# Changing a minibinder against the fluoride channel FluC

The target is the fluoride-specific ion channel FluC from Corynebacterium.

Target sequence: MVLVCVAGTGALGGALRYLLARFPGGLTGTWLANMGGSLAAGVAFGIDGIAHTALAAGFAGALSTLSTLVAEFGGLAKARRWWKLAGYTAATVLGGLVFAGLGLWLSQ

Starting binder: DPKEDIKPLETIISALSKALEPISELVSKHVKSPEAKIFIIGILSAPLFILQNILEDFKEEDDN

A model of the two together, with the target as the first chain:
């Protein structure tokens, strides 16, 4: 049962990540996917059992994309686009704090 | 000037590292659950970890 639920929510999270990579795309798409994943993972703290595992490990895990973030940071650094790298870093840190915190607040 | 070339990256890493200290103190003060605390600190630390690894890659390329 747990494997089926996690696989199902993972498929939904992965589909959303794919759409975000295609629809706004670029840094914005990656940022939205990671912020959505942070929010979902935060909300999962208020849920028990299979639903917690499905939301946190399945959906949030599949929606978030650390590997794309690494490639984007590396690409900006290699292109010497330091101002954009600093801005994207700040957006990632501050957005992560806000959305993860909001998720935890909602989970109460 | 390879060392000059990577100074902006070192500056970003230093600024982020300094900013994360008060932010993590604020998180520890307001977030009581050890699991939730680890969760948020992990999210905040990931960009720093990534940038540090990118810096190491640049230094290894310079040495080779």
């Amino acid at each position: 049962m747990v494997l089926v639920c996690v696989a199902g929510t993972g498929a939904l999270g992965g589909a959303l990540r794919y759409l975000l990579a295609r629809f706004p795309g670029g840094l914005t798409g990656t940022w939205l996917a990671n912020m959505g994943g942070s929010l979902a993972a935060g909300v999962a703290f208020g849920i028990d059992g299979i639903a917690h595992t499905a939301l946190a490990a399945g959906f949030a895990g599949a929606l978030s994309t650390l590997s794309t973030l690494v490639a984007e940071f590396g690409g900006l650094a290699k292109a010497r686009r330091w101002w954009k790298l600093a801005g994207y870093t700040a957006a990632t840190v501050l957005g992560g704090l806000v959305f993860a915190g909001l998720g935890l607040w909602l989970s109460q | 000037d390879p060392k000059e070339d990577i100074k902006p990256l070192e500056t970003i890493i230093s600024a982020l590292s300094k900013a994360l200290e008060p932010i993590s103190e604020l998180v520890s003060k307001h977030v009581k659950s050890p699991e939730a605390k680890i969760f948020i600190i992990g999210i905040l630390s990931a960009p720093l970890f990534i940038l540090q690894n990118i810096l190491e890659d640049f230094k290894e390329e310079d040495d080779n």

Every structure and binding outcome here is a prediction drawn from a computed interface, not a measurement.

## L16E/I43L/L44M

Problem: What happens when binder helix 1 takes an acid at 16 and helix 2 swaps hydrophobic residues at 43 and 44?

Solution: L16E/I43L/L44M is expected to hurt greatly and is dropped. E16 trades packing against target V93 for a hydrogen bond to T89. L43 still meets target G96, while M44 keeps target L97 but loses V93. Charge probably suits this largely nonpolar surface poorly, though any of the changes could contribute.

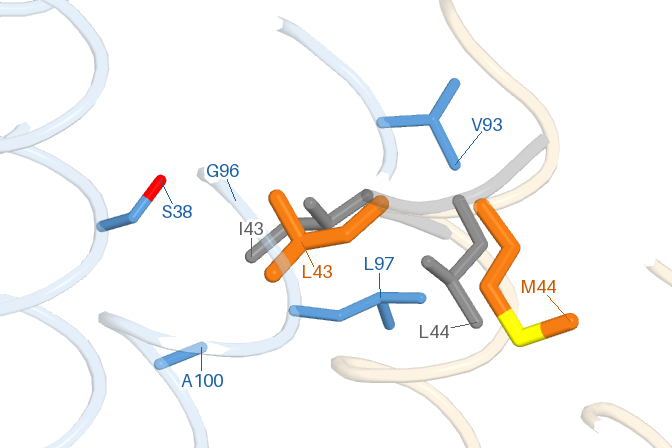
I43L/L44M beside target V93, G96 and L97, with old side chains gray, new ones orange and target residues blue. These views use one predicted model apiece and draw its polar contacts as dashes; the text goes by what most predictions agree on, which may be fewer bonds.

## F39L/D57E

Problem: How does helix 2 fare with leucine replacing the ring at 39 and a longer acid at 57?

Solution: F39L/D57E is expected to be a weaker binder, so the starting design stays. F39 spans target A41, G42, F45, A100 and L104, of which leucine reaches only A41 and F45. Neither acid makes steady contact, making that reduced coverage the likelier cause.

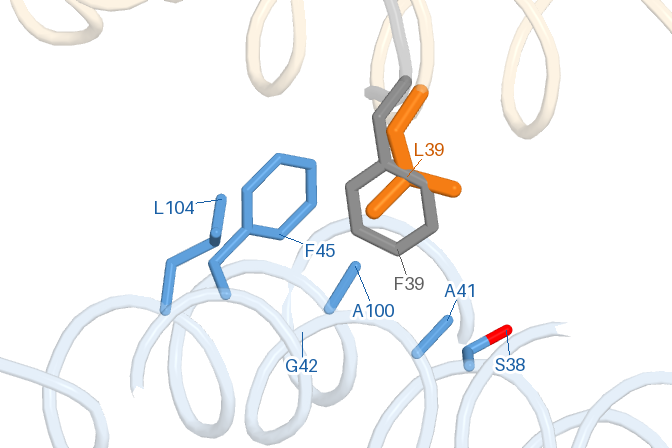
F39L among target A41, G42, F45, A100 and L104.

## I50L/F58Y

Problem: What follows from moving a side-chain branch at 50 and adding a hydroxyl at 58, both on helix 2?

Solution: I50L/F58Y is expected to hurt badly and is set aside. Beforehand, I50 rests against target L69, V70 and F73, and F58 against target A77 and K78. The variant cannot be placed reliably, so its contacts offer no explanation.

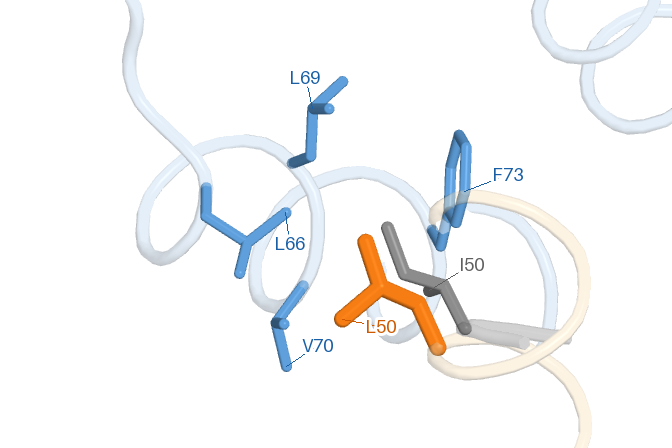
I50L near target L66, L69, V70 and F73.

## I40V/L51P

Problem: How does helix 2 respond to a smaller residue at 40 and proline at 51?

Solution: A much weaker binder is expected from I40V/L51P, which is discarded. I40 originally meets target L104, and L51 meets target F73 and L85. The new binding arrangement is uncertain. Proline lacks a backbone hydrogen-bond donor and may distort a helix that already contains P47.

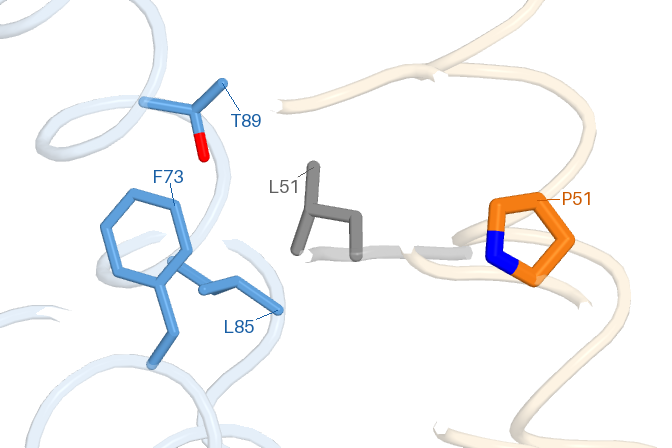
L51P near target F73, L85 and T89, with the variant laid onto the earlier design's pose.

## G42S/A46Q

Problem: What do polar side chains do at positions 42 and 46 of binder helix 2?

Solution: G42S/A46Q is expected to help and becomes the best design so far. The contacts do not show why: binder position 42 has no steady partner before or after, and Q46 only grazes target L66, as alanine does. Replacing a flexible glycine might steady the helix.

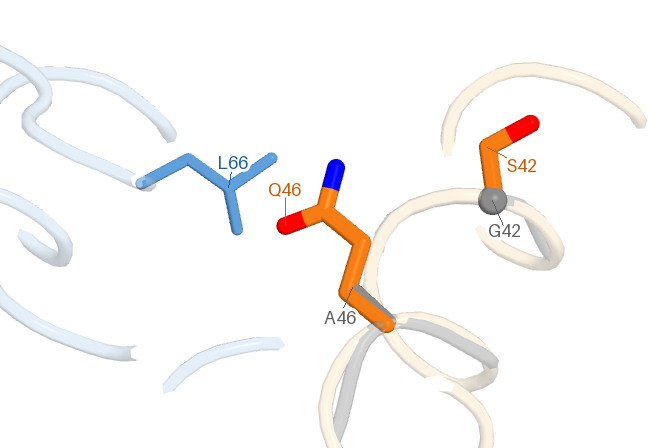
G42S/A46Q with target L66.

## P8I/A36K

Problem: What comes of replacing a helix 1 proline with isoleucine and a helix 2 alanine with lysine?

Solution: P8I/A36K is expected to be a stronger binder, and both changes carry forward. Position 8 keeps target W82, and position 36 keeps target F45 and L104. Binder D5 gains target W82 and binder L16 gains target T89, although the binder's I12 and L44 lose some packing. Removing proline may regularize helix 1, while lysine's hydrocarbon stem can lie against nonpolar neighbors.

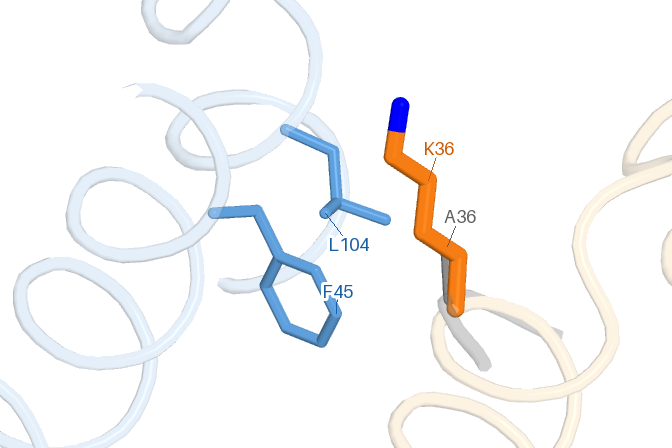
A36K beside target F45 and L104.

## I8L/Q46H/I50E

Problem: How does the binder fare with leucine at 8, histidine at 46 and an acid at 50?

Solution: I8L/Q46H/I50E is expected to hurt severely and is not kept. L8 retains target W82, and H46 sits more fully against target L66 than glutamine does. E50 keeps target V70 and F73 but loses L69. The cost of drawing a carboxylate out of water into this oily patch is a plausible cause.

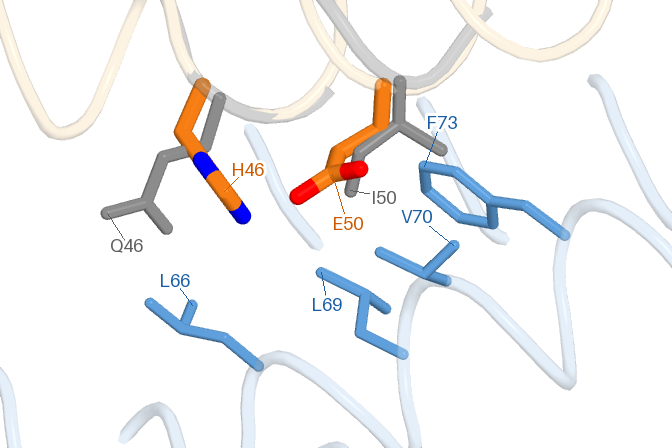
Q46H/I50E near target L66, L69, V70 and F73.

## I43V/I50K

Problem: What if helix 2 carries a positive charge at 50 and a shorter branched residue at 43?

Solution: I43V/I50K is expected to bind more weakly and is dropped. V43 keeps target G96 and adds A100. K50, like glutamate, retains target V70 and F73 without L69, suggesting that this patch prefers isoleucine's nonpolar shape to either charge.

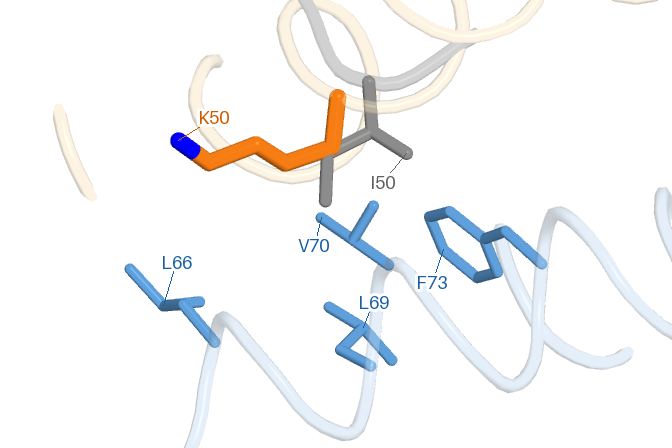
I50K beside target L66, L69, V70 and F73.

## F39H/I50W

Problem: What is the effect of a smaller, polar ring at 39 and a large aromatic at 50 on helix 2?

Solution: F39H/I50W is expected to be a far weaker binder and is rejected. It alters both F39, which covers the target patch around F45, and I50, which covers the one around V70. No dependable pose emerges, so lost hydrophobic packing and crowding remain guesses.

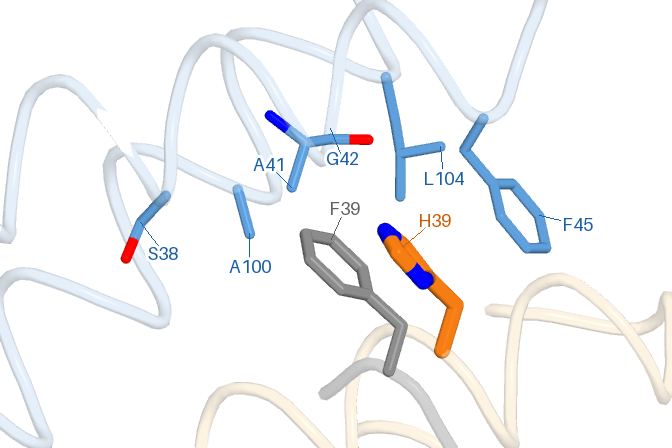
F39H among target A41, G42, F45, A100 and L104.

## I8V/K36A

Problem: What happens when binder position 8 shrinks to valine and 36 returns to alanine?

Solution: I8V/K36A is expected to make little difference, so I8 and K36 stay. V8 still meets target W82, and A36 still meets target F45 and L104. Lysine therefore seems dispensable, hinting that the earlier gain owes more to replacing P8, though neither change is tested alone.

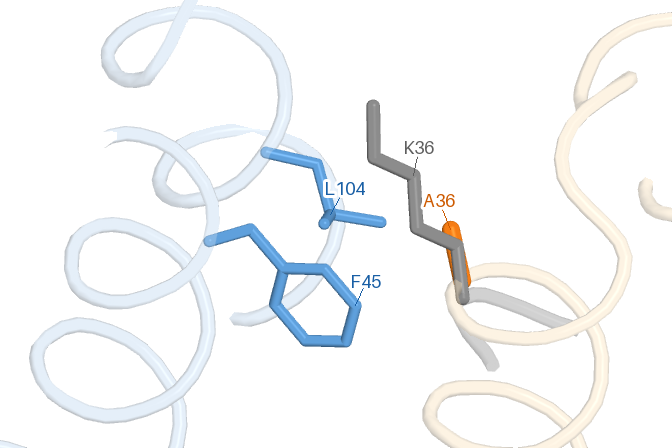
K36A beside target F45 and L104.

## I12M/P22D/E35K

Problem: How do methionine and aspartate on helix 1 combine with a charge reversal on helix 2?

Solution: I12M/P22D/E35K is expected to help, giving a new best design so far. Where I12 only brushes target W82 and L85, M12 settles against target L85 and A86. Position 22 still lacks steady contact, and 35 still skims target F45. Binder I23, I43 and L44 also gain target L97, S38 and V93, respectively. Methionine's flexible reach may contribute, as may removing another helical proline, but the effects cannot be separated.

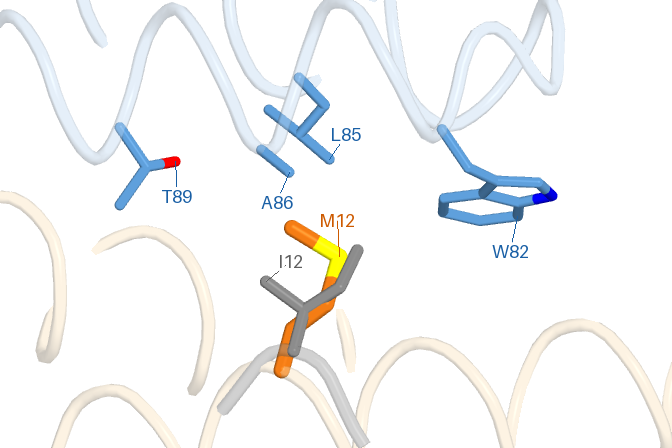
I12M near target W82, L85, A86 and T89.

## S24E/Q52E

Problem: What does adding a glutamate to each binder helix do?

Solution: Predicted binding is about the same for S24E/Q52E, which is not adopted. Neither position holds a steady target contact before or after, so the added charges probably remain in solvent.

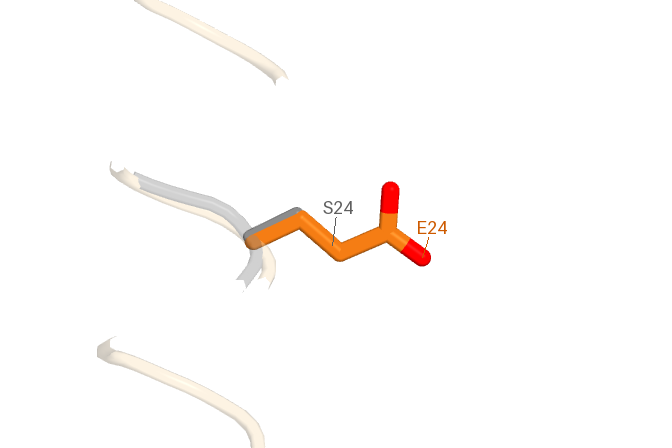
S24E, with no target residue close enough to draw.

## V27L/D57E

Problem: What results from lengthening a nonpolar side chain on helix 1 and an acidic one on helix 2?

Solution: V27L/D57E is expected to be roughly neutral and is left out. Like valine, L27 only grazes target L97, and position 57 stays unengaged. Binder L16 loses target T89 at no evident cost. Tolerance of D57E here supports the inference that F39L drives the earlier F39L/D57E result.

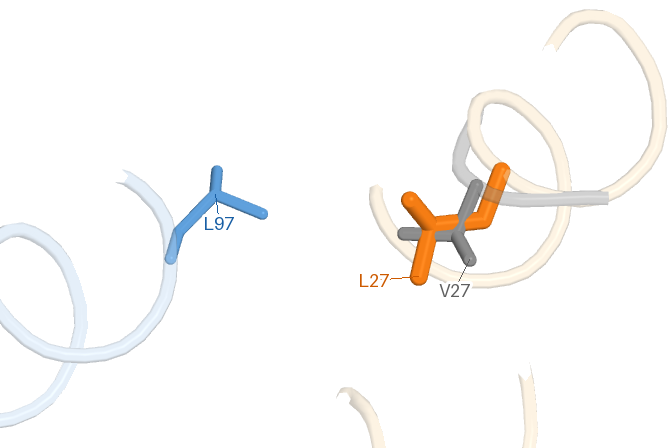
V27L beside target L97.

## K18S/V31I

Problem: How does the binder respond to serine at 18 on helix 1 and isoleucine in the connecting loop?

Solution: K18S/V31I is expected neither to help nor to hurt, and the best design so far stands. Position 18 has no steady partner either way. The larger I31 just reaches target L104, apparently too lightly to matter.

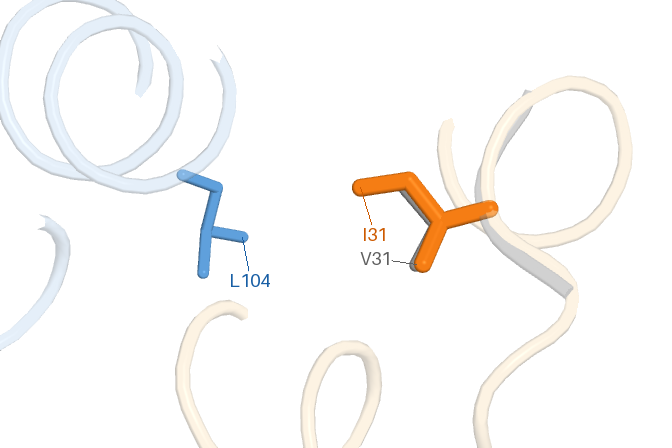
V31I near target L104.

## L16S/K36V/I43Q

Problem: What happens when binder interface positions 16 and 43 turn polar while 36 turns nonpolar?

Solution: L16S/K36V/I43Q is expected to hurt substantially and is discarded. S16 keeps only a faint touch on target T89, while V36 retains target F45 and L104. Q43 replaces packing against target S38 with a hydrogen bond, keeps G96 and adds L97 and A100. Meanwhile binder I23, L44 and Q46 lose contacts. The hydrogen bond may not repay burying an amide and shortening L16.

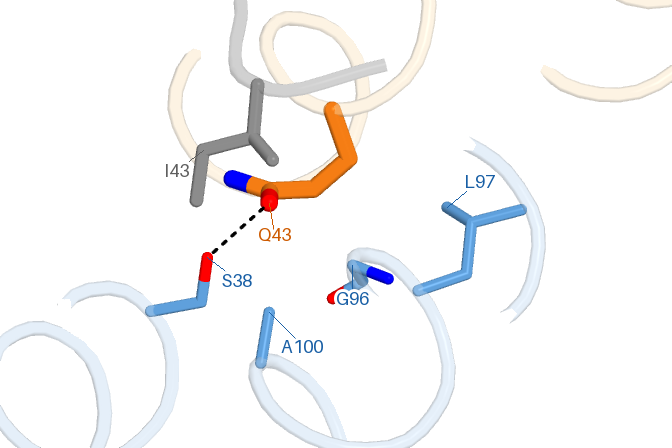
I43Q among target S38, G96, L97 and A100.

## L9F/L51V/I54L

Problem: What comes of reshaping binder positions 9, 51 and 54 while keeping them hydrophobic?

Solution: Far weaker binding is expected for L9F/L51V/I54L, so it is dropped. In the best design so far, L9 meets target W82, L51 meets target F73 and L85, and I54 meets target F73 and G74. The variant's placement is unreliable, but the result suggests that shape matters alongside hydrophobicity.

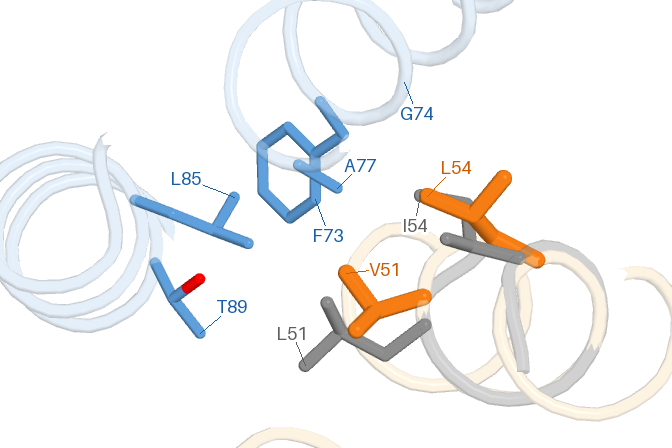
L51V/I54L near target F73, G74 and L85, with the variant laid onto the earlier design's pose.

## I43N/L44W

Problem: How does helix 2 fare with a short amide next to a tryptophan?

Solution: I43N/L44W is expected to be a much weaker binder and is not retained. N43 hydrogen-bonds to target S38 but gives up isoleucine's packing there and at G96. W44 keeps target V93 and L97 yet also loses G96. Glycine leaves the target backbone open to close packing, which the original aliphatic pair may supply better.

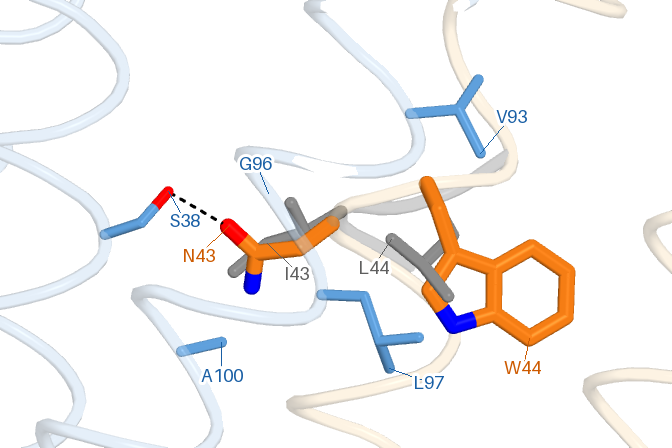
I43N/L44W beside target S38, V93, G96 and L97.

## L16R/I40Y/P47F

Problem: What follows from arginine at 16 on helix 1 and aromatic rings at 40 and 47 on helix 2?

Solution: L16R/I40Y/P47F is expected to hurt greatly and is set aside. Beforehand, L16 meets target T89, I40 meets target L104, and P47 nestles against target F73, T92 and V93. The larger replacements may not fit, although the modeled complex is too uncertain to show this.

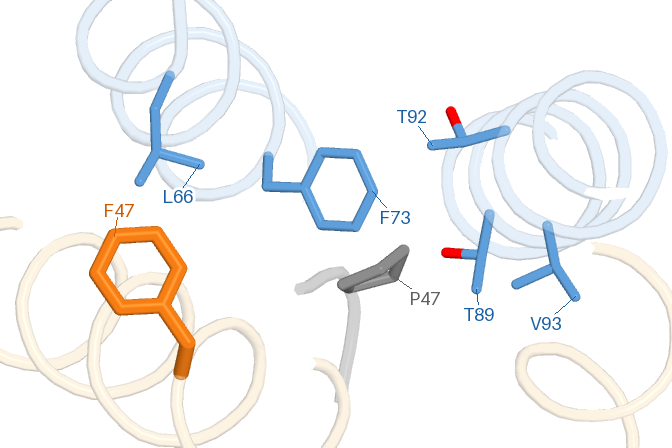
P47F near target F73, T92 and V93, with the variant laid onto the earlier design's pose.

## D1K/L9F/I50K

Problem: What do lysines at the binder's N terminus and position 50 do alongside phenylalanine at 9?

Solution: D1K/L9F/I50K is expected to be a far weaker binder and is rejected. D1 originally brushes target R80, L9 meets target W82, and I50 covers target L69, V70 and F73. No trustworthy pose shows the new contacts. K1 might repel target R80, and both other changes appear in earlier variants predicted to bind less well.

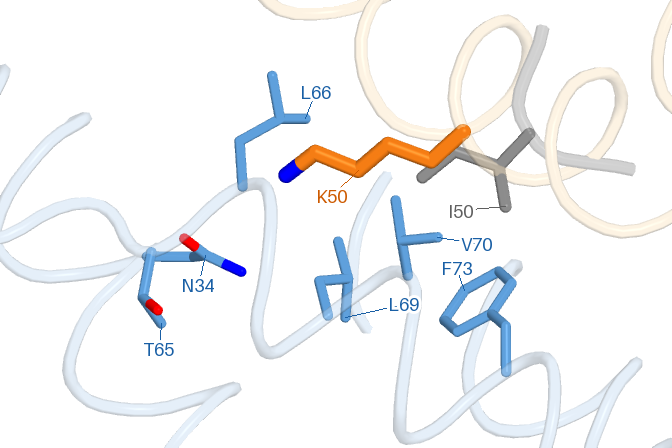
I50K near target L66, L69, V70 and F73.

## The best design overall

The best design carries P8I/I12M/P22D/E35K/A36K/G42S/A46Q. It is expected to be a much stronger binder than the start, and its interface is predicted with confidence.

Final binder: DPKEDIKILETMISALSKALEDISELVSKHVKSPKKKIFIISILSQPLFILQNILEDFKEEDDN

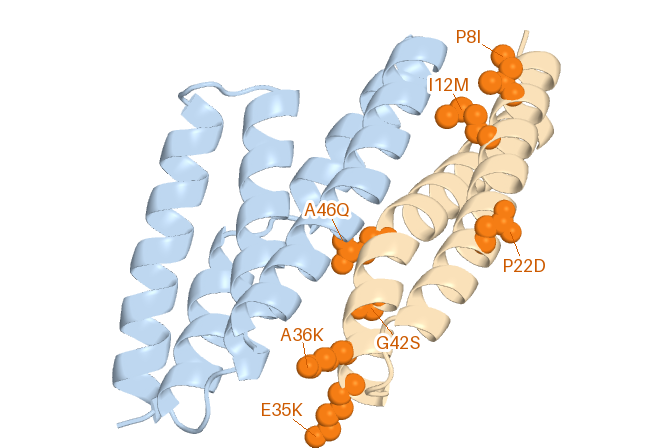
The whole final complex, with the target pale blue, the binder pale orange and side chains that differ from the start as orange spheres.

## What this target wants from a binder

The predictions favor a closely fitted, mostly nonpolar face on binder helix 2. Aromatic F39 covers the target patch around F45 and A100, with I40 beside it on target L104. Aliphatic I43 and L44 lie over target G96. Compact P47 and branched I50, L51 and I54 surround target F73, and the F58 ring reaches target A77, K78 and W82.

On helix 1, they favor aliphatic residues at 8 and 9 against target W82, methionine at 12 against target L85 and A86, and nonpolar L16 and I23 against target T89 and L97. Acidic D5 adds a salt bridge to target R80. Binder positions with little or no contact, such as 18, 24, 27, 31, 52 and 57, appear tolerant.

The predictions argue against charged or polar residues at binder positions 16, 43 and 50, even where a hydrogen bond forms, and against replacing F39, enlarging L44 or reshaping the cluster around target F73. Prolines need individual judgment: removing binder P8 and P22 accompanies predicted gains, whereas replacing P47 or introducing P51 accompanies large predicted losses. Because every variant combines changes, these preferences for single positions remain inferences.